# Reading the interface between a minibinder and a tetratricopeptide repeat protein

The starting design is a helical, 94-residue minibinder set against a tetratricopeptide repeat protein from Pseudomonadota.

Target sequence: MPILLEQAEHIQPDAMSWFQLGAAYGDLGQSEQAIKSYEKALNLDPEYDLAMFNLGGVYWNRGSIVEALDIWRRAIERFPDHELTAKLQRDFPQFFPRDID

Starting design: SAEAAEIHRLLRRVVEILRSGDPALADELERLIDRLREAALRFRRDHPDPEEALPAGVDPDQILRFLDSLQAALENGRTGQVPANPFAAMFGVN

Here is the predicted structure of the unmutated complex.
């Protein structure tokens, strides 16, 4: 399925369209626009796992450490079996230890 | 061990400063990062068998990678210059 900034079957943006726009802004280093796009995706679909993880990545990459840690903690709690949860626990065990309880 | 305890103390302080977001602590944070990097390098040198390091709860290579990622993030925040988002590739953006 081709993924475009404007999806072929949807004239109005949905959560996936906002997610893809956030990723495109992130690839351009336009952090504020990426954040706004990912937030719109999460507003439309609060369970959009990749939008939560990538939002944390944009915050981290621009030096917004507190915001990154907060959103990633919430993502880990919501998606404990997600492969990106495991990756965060490997890369940042100081904040997200794997052996919980 | 005293080495592991020092590393854990430094990590706790780094995490505390990061969670505070207090810019007045930026110089202290930088010095802590330097001290922690030095302590991790000493620990790795003093414990060449990686299985010995794990019982102490210290993985010096992970700590060094964490410090590299953290320093890059803080540099981006200071300059306002954010490179193309390399984290998107790491987090499996489809």
């Amino acid at each position: 399925m081709p993924i475009l900034l404007e999806q072929a079957e949807h004239i109005q943006p949905d959560a996936m369209s906002w997610f893809q726009l956030g990723a495109a802004y992130g690839d351009l280093g336009q952090s504020e626009q990426a954040i706004k796009s990912y937030e719109k995706a999460l507003n439309l679909d609060p369970e959009y796992d990749l939008a939560m993880f990538n939002l944390g990545g944009v915050y981290w990459n621009r030096g917004s450490i507190v915001e990154a840690l907060d959103i990633w903690r919430r993502a880990i709690e919501r998606f404990p079996d997600h492969e990106l949860t495991a990756k965060l626990q490997r890369d940042f065990p100081q904040f997200f230890p794997r052996d919980i309880d | 061990s005293a080495e592991a305890a020092e590393i854990h103390r430094l990590l706790r302080r780094v995490v505390e400063i990061l969670r505070s977001g207090d810019p007045a602590l930026a110089d202290e944070l930088e010095r802590l990062i330097d001290r922690l990097r030095e302590a991790a390098l000493r620990f790795r040198r003093d414990h060449p068998d990686p299985e010995e390091a794990l019982p102490a709860g210290v993985d010096p290579d992970q700590i060094l990678r964490f410090l590299d990622s953290l320093q890059a993030a803080l540099e981006n925040g200071r300059t306002g210059q954010v490179p193309a988002n390399p984290f998107a590739a790491m987090f499996g953006v489809n």

The binder's first helix lays Leu11, Val15 and Leu18 across target Ile65, Gln94 and Phe95. Its fourth helix places Phe66 against target Phe92, Gln94 and Phe95, and gathers Ser69, Leu70 and Ala73 around target Trp60. Binder Phe87, Met90 and Phe91 add packing from the fifth helix.

All structures, and all verdicts on whether binding improves, suffers or holds, are computed rather than measured. Each candidate makes substitutions in the incumbent, the best binder so far, and is compared with it.

## Ala73→Ser

Problem: Binder Ala73, in helix 4, rests against target Trp60. What happens when serine adds a hydroxyl?

Solution: The candidate is predicted to bind much more weakly, so the starting design stays. No reliable pose emerges. A hydroxyl may be costly to bury in this particular setting.

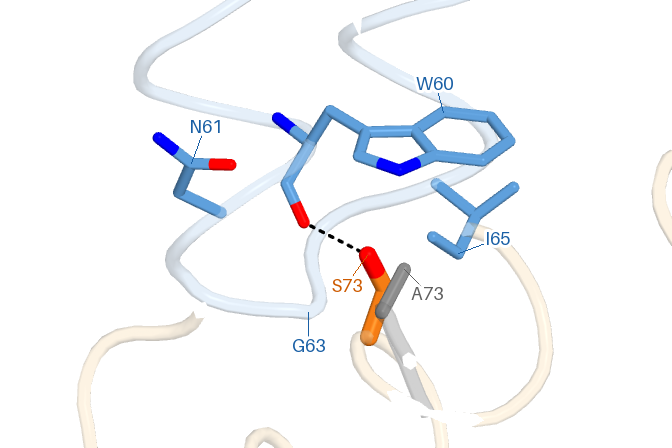
Ala73→Ser near target Trp60, Asn61, Gly63 and Ile65, with the old side chain gray, the new one orange and target residues blue. Throughout, dashed lines are the polar contacts of just the one model drawn; the text goes by what most predictions agree on, which may be fewer bonds.

## Gly77→Tyr/Gly92→Trp/Val93→Asn

Problem: Gly77 in helix 4 grazes target Arg62 and Gly63. In the binder's tail, Gly92 has no stable partner and Val93 leans on target Phe19. How do two aromatics and an amide fare?

Solution: Predicted binding is far weaker, and the incumbent remains. The complex cannot be modelled with confidence; added bulk or lost glycine flexibility could be responsible.

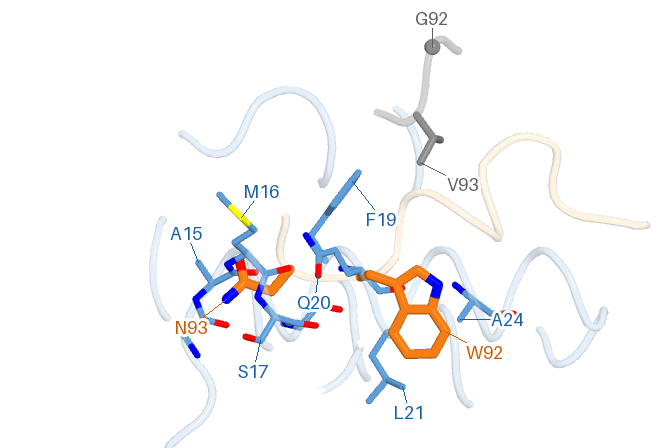
Gly92→Trp/Val93→Asn laid onto the earlier pose, near target residues including Trp18 and Phe19.

## Arg19→Glu/Gly77→Lys/Pro86→Asn

Problem: Arg19 in helix 1 brushes target Val66 and Leu69, Gly77 skims target Arg62 and Gly63, and Pro86 in helix 5 just reaches target Asn61. What does replacing all three do?

Solution: This candidate is predicted to bind more tightly and becomes the incumbent. Glu19 forms a salt bridge with target Arg73, Lys77 lies against target Gly63, and Asn86 keeps a light touch on target Asn61. Binder Asn85 gains a backbone hydrogen bond with target Asp27, and Phe87 adds packing against target Gly26 and Val58, although Met90 leaves target Lys87. Pairing opposite charges plausibly helps, but no substitution is isolated.

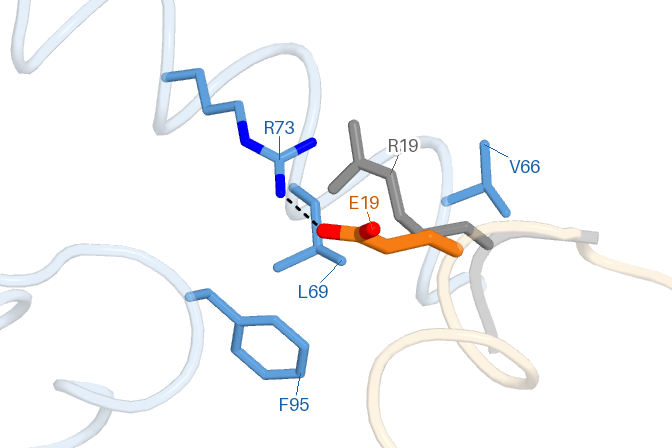
Arg19→Glu with target Val66, Leu69, Arg73 and Phe95.

## Ala26→Ser/Ala73→Ser/Val93→Leu

Problem: Ala26 in helix 2 has no lasting target contact, Ala73 meets target Trp60, and Val93 now grazes target Ala23 and Asn54. How do these modest enlargements compare?

Solution: The incumbent holds, as the candidate is predicted to bind far more weakly. Ser73 hydrogen-bonds to the backbone of target Trp60 and Gly63, but Leu93 finds no steady partner. The recent gains at binder Asn85 and Phe87 disappear, which may outweigh the new bonds.

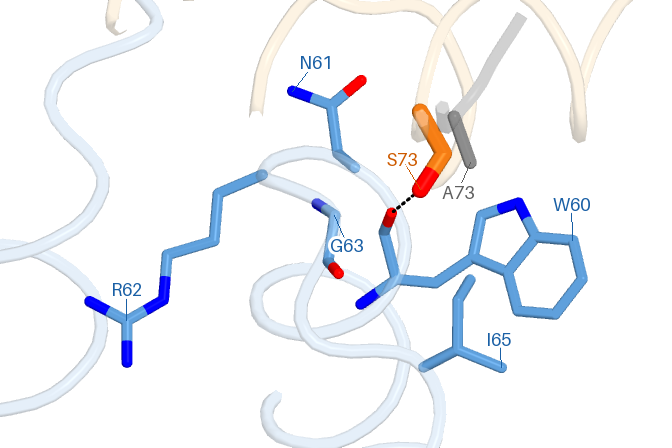
Ala73→Ser with target Trp60 through Gly63 and Ile65.

## Glu19→Ile

Problem: Binder Glu19 pairs with target Arg73. What follows when a branched hydrocarbon takes its place?

Solution: Binding is predicted to be much weaker, and Glu19 stays. The candidate has no dependable pose. Isoleucine cannot form the salt bridge, suggesting that the incumbent relies on it.

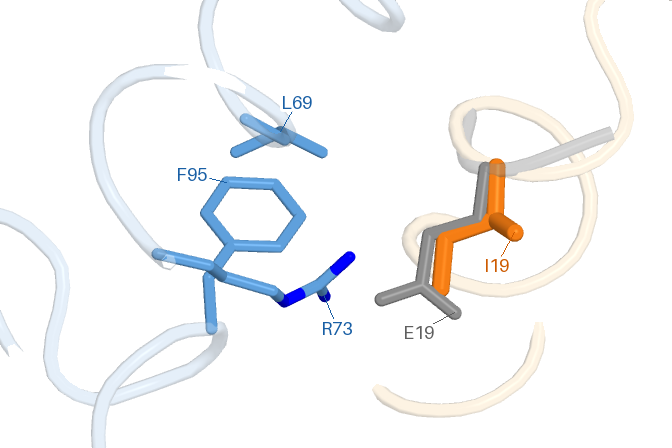
Glu19→Ile laid onto the earlier pose, with target Leu69, Arg73 and Phe95.

## Leu11→Asn

Problem: Leu11 in helix 1 sits against target Gln94. How does a polar side chain of similar size fare?

Solution: With Asn11 the binder is predicted to bind more tightly, making this the new incumbent. The asparagine only brushes target Gln94. An amide may suit that polar neighbour better than leucine does, though the contacts do not establish why.

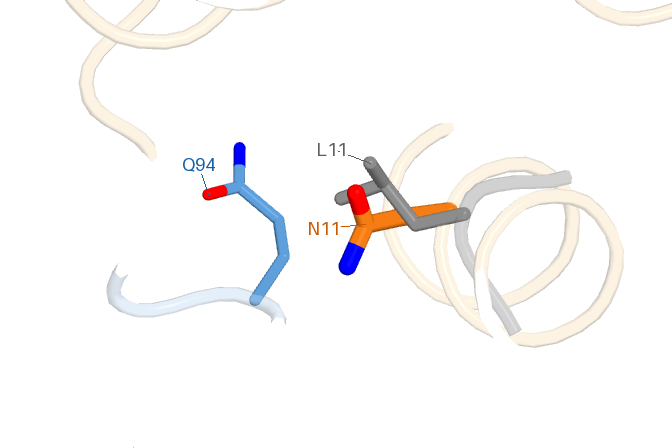
Leu11→Asn beside target Gln94.

## Ala40→Val/Ala73→Ser/Val93→Leu

Problem: Ala40 in helix 2 lacks a steady target partner, Ala73 touches target Trp60, and Val93 now rests on target Asp91. What does this combination do?

Solution: It is predicted to bind much more weakly and is dropped. Ser73 bonds to the backbone of target Trp60, while Leu93 shifts to target Phe19 and Asn54. These contacts leave the loss unexplained, though valine's poor fit to helices might matter at position 40.

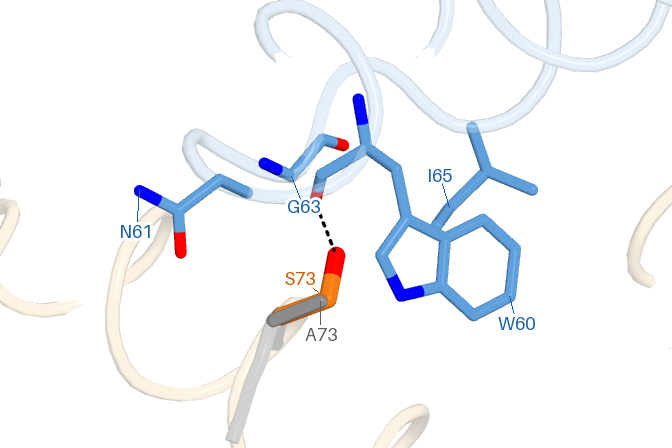
Ala73→Ser beside target Trp60, Asn61, Gly63 and Ile65.

## Ser69→Phe

Problem: Ser69 in helix 4 hydrogen-bonds to target Trp60. What if an aromatic ring replaces its hydroxyl?

Solution: Predicted binding is about the same, so Ser69 remains. Phe69 meets target Phe92, binder Met90 reaches target Trp60, and binder Phe91 reaches target Leu88. The extra packing may offset the lost hydrogen bond.

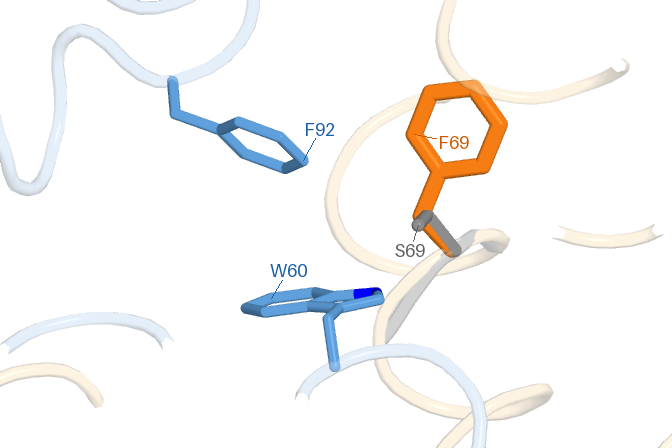
Ser69→Phe with target Trp60 and Phe92.

## Val14→Ile

Problem: Val14 in helix 1 makes no sustained target contact. Does an extra carbon matter?

Solution: The candidate is predicted to bind about as tightly, leaving the incumbent in place. Binder Met90 gains contact with target Trp60 and Trp72, but Ile14 stays off the interface, which probably explains the tolerance.

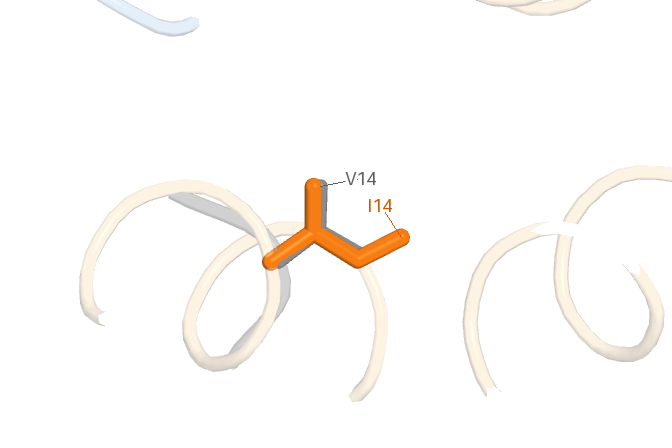
Val14→Ile, with no target residue close enough to draw.

## Lys77→Ile

Problem: Binder Lys77 lies against target Gly63. How does isoleucine perform there?

Solution: Predicted binding falls sharply, and lysine is kept. No trustworthy pose is found. Branching near the backbone may fit this spot poorly compared with flexible lysine or tiny glycine.

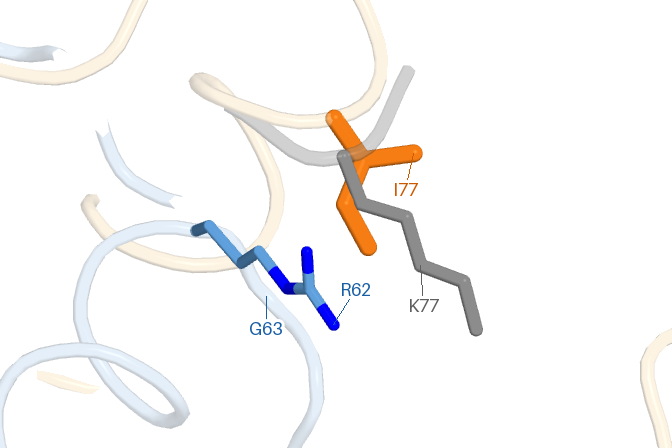
Lys77→Ile with target Arg62 and Gly63.

## Glu3→Gln

Problem: Glu3, early in helix 1, has no regular target partner. What does removing its charge do?

Solution: Computed binding is essentially unchanged, as is the incumbent. Gln3 also stays clear of the target, so this charge appears to matter little.

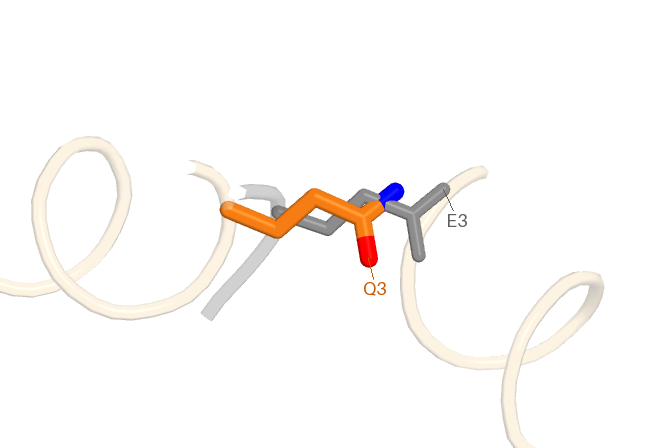
Glu3→Gln, with no target residue within drawing range.

## Asp61→Glu/Ala73→Ser/Val93→Leu

Problem: Binder Asp61 in helix 4 makes no stable target contact, while Ala73 and Val93 touch target Trp60 and Asp91 respectively. What is the joint effect?

Solution: The candidate is predicted to bind comparably and is not carried forward. Ser73 bonds to the backbone of target Trp60, Leu93 skims target Leu84, and binder Phe91 picks up target Leu88. The same Ser73 and Leu93 accompany large predicted losses in earlier candidates, so the surrounding sequence seems to matter.

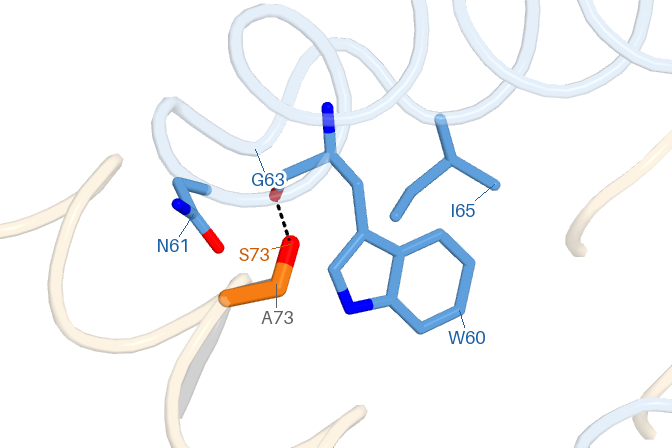
Ala73→Ser amid target Trp60, Asn61, Gly63 and Ile65.

## Asn11→Leu/Glu19→Asn/Asn86→Pro

Problem: Asn11 brushes target Gln94, Glu19 pairs with target Arg73, and the backbone of Asn86 now hydrogen-bonds to target Asn61. What comes of two reversions and a neutral position 19?

Solution: This binder is predicted to bind far more weakly and is set aside. Its placement on the target is uncertain. Losing Glu19 and Asn11 probably contributes, given the single substitutions at those positions, but the effects cannot be separated.

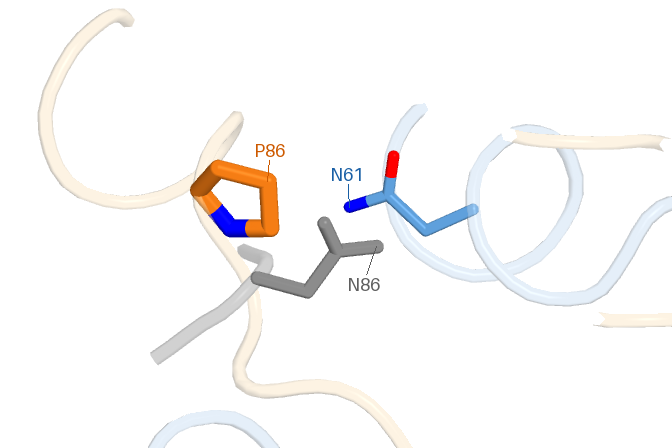
Asn86→Pro beside target Asn61.

## Val15→Met

Problem: Val15 in helix 1 nestles against target Gln94 and Phe95. How does a longer nonpolar side chain compare?

Solution: Much weaker binding is predicted, so valine stays. Met15 keeps the same partners, while binder Phe66 gains target Trp60 and binder Val93 gains target Leu50. The contacts do not account for the drop; compact valine may simply fit better.

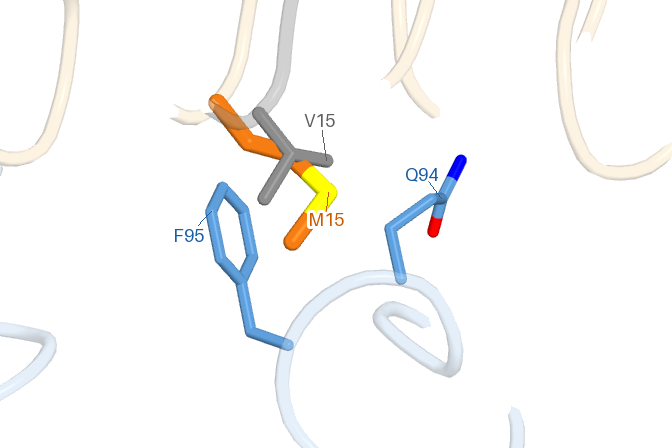
Val15→Met with target Gln94 and Phe95.

## Ala5→Glu/Pro55→Arg/Ala73→Ser

Problem: Neither Ala5 in helix 1 nor Pro55 in helix 3 steadily touches the target, while Ala73 rests on target Trp60. What happens when two charges accompany the serine?

Solution: The candidate is predicted to bind more tightly, and all three substitutions enter the incumbent. Ser73 packs against target Trp60 and bonds to its backbone, while Glu5 and Arg55 stay off the interface. That bond also appears in unsuccessful candidates, so indirect effects on binder shape or charge may contribute.

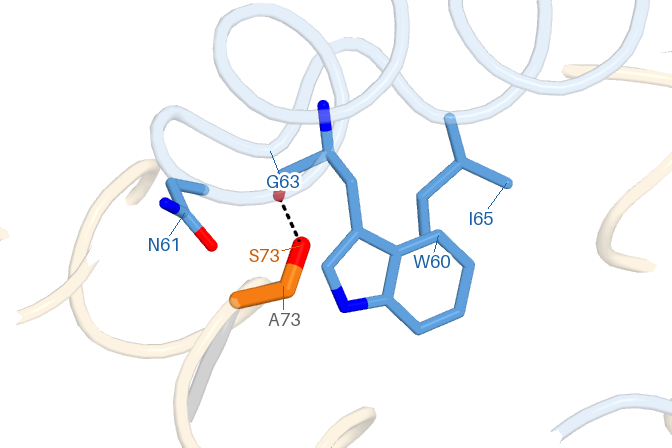
Ala73→Ser next to target Trp60, Asn61, Gly63 and Ile65.

## Leu41→Glu/Asn76→Arg/Asn86→Pro

Problem: Leu41 in helix 2 has no lasting target contact. Asn76 in helix 4 bonds to the backbone of target Asn61, which Asn86 lightly touches. How does this trio fare?

Solution: Predicted binding weakens greatly, and the incumbent stands. Arg76 bonds to both backbone and side chain of target Asn61, and Pro86 packs against it. However, binder Val82, Phe87 and Phe91 lose target Gly29, Val58 and Gly57 respectively. Those losses, or disturbance of the fold by Glu41, may outweigh the local gains.

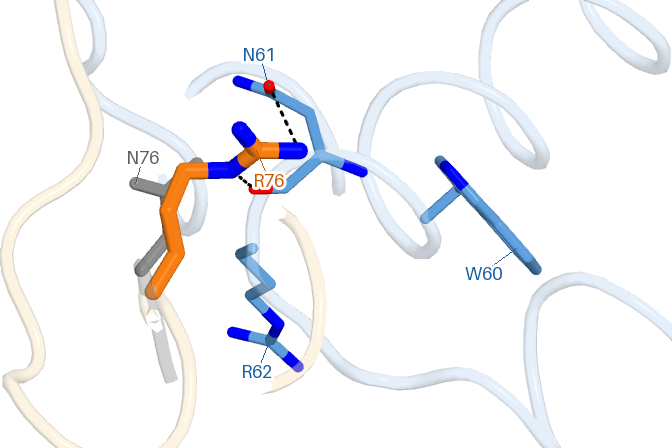
Asn76→Arg with target Trp60, Asn61 and Arg62.

## Ser73→Glu

Problem: Binder Ser73 sits against target Trp60 and bonds to its backbone. What does a longer, acidic side chain do?

Solution: It makes predicted binding far weaker, so Ser73 is retained. No convincing pose results. Glutamate probably crowds a site that can hold alanine or serine, and its carboxylate cannot donate a hydrogen bond.

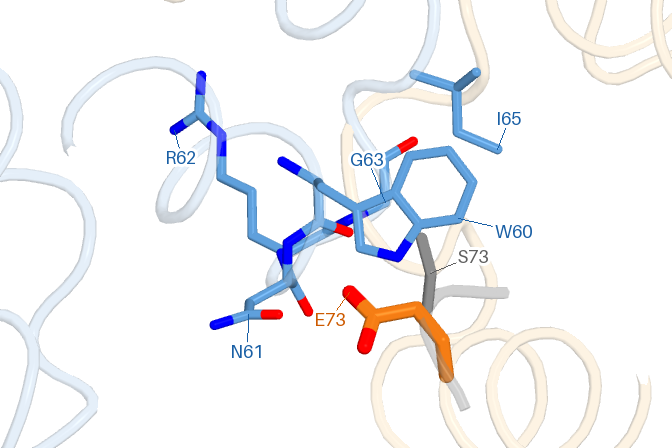
Ser73→Glu laid onto the earlier pose, with target Trp60 through Gly63 and Ile65.

## The final design and what the target wants

The best design carries Ala5→Glu/Leu11→Asn/Arg19→Glu/Pro55→Arg/Ala73→Ser/Gly77→Lys/Pro86→Asn. It is predicted to bind much more tightly than the starting design, with a confidently modelled interface.

Final design: SAEAEEIHRLNRRVVEILESGDPALADELERLIDRLREAALRFRRDHPDPEEALRAGVDPDQILRFLDSLQASLENKRTGQVPANNFAAMFGVN

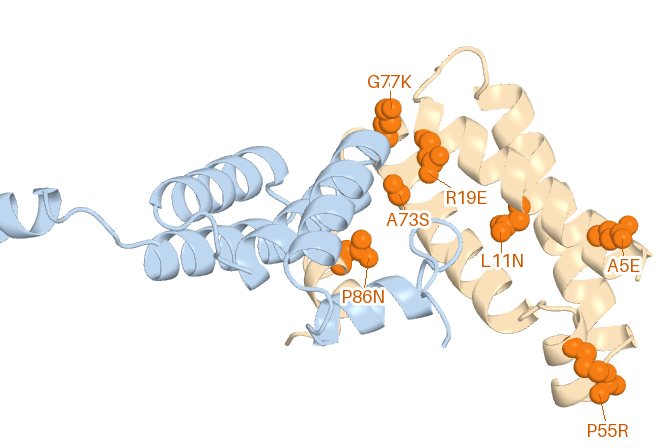
The final complex, with the target pale blue, the binder pale orange and side chains that differ from the start as orange spheres.

The predictions favor a nonpolar core. Binder Val15, Leu18 and Phe66 cover target Phe95, Leu70 and Met90 meet target Trp60, Phe87 lies on target Gly57 and Val58, and Phe91 reaches target Trp72 and Leu84. Binder Gln62, Asn76 and Asn85 add hydrogen bonds to the target's backbone.

Around that core, they favor an acid at binder position 19 facing target Arg73, a small amide at 11 beside target Gln94, and flexible lysine at 77 against target Gly63. Position 69 accepts serine or phenylalanine. Position 73 is best kept small, with serine succeeding only in some sequences.

They disfavor isoleucine at 19 or 77, methionine at 15 and glutamate at 73. Combinations that loosen binder Phe87's packing are also predicted to bind more weakly, even when they add hydrogen bonds elsewhere.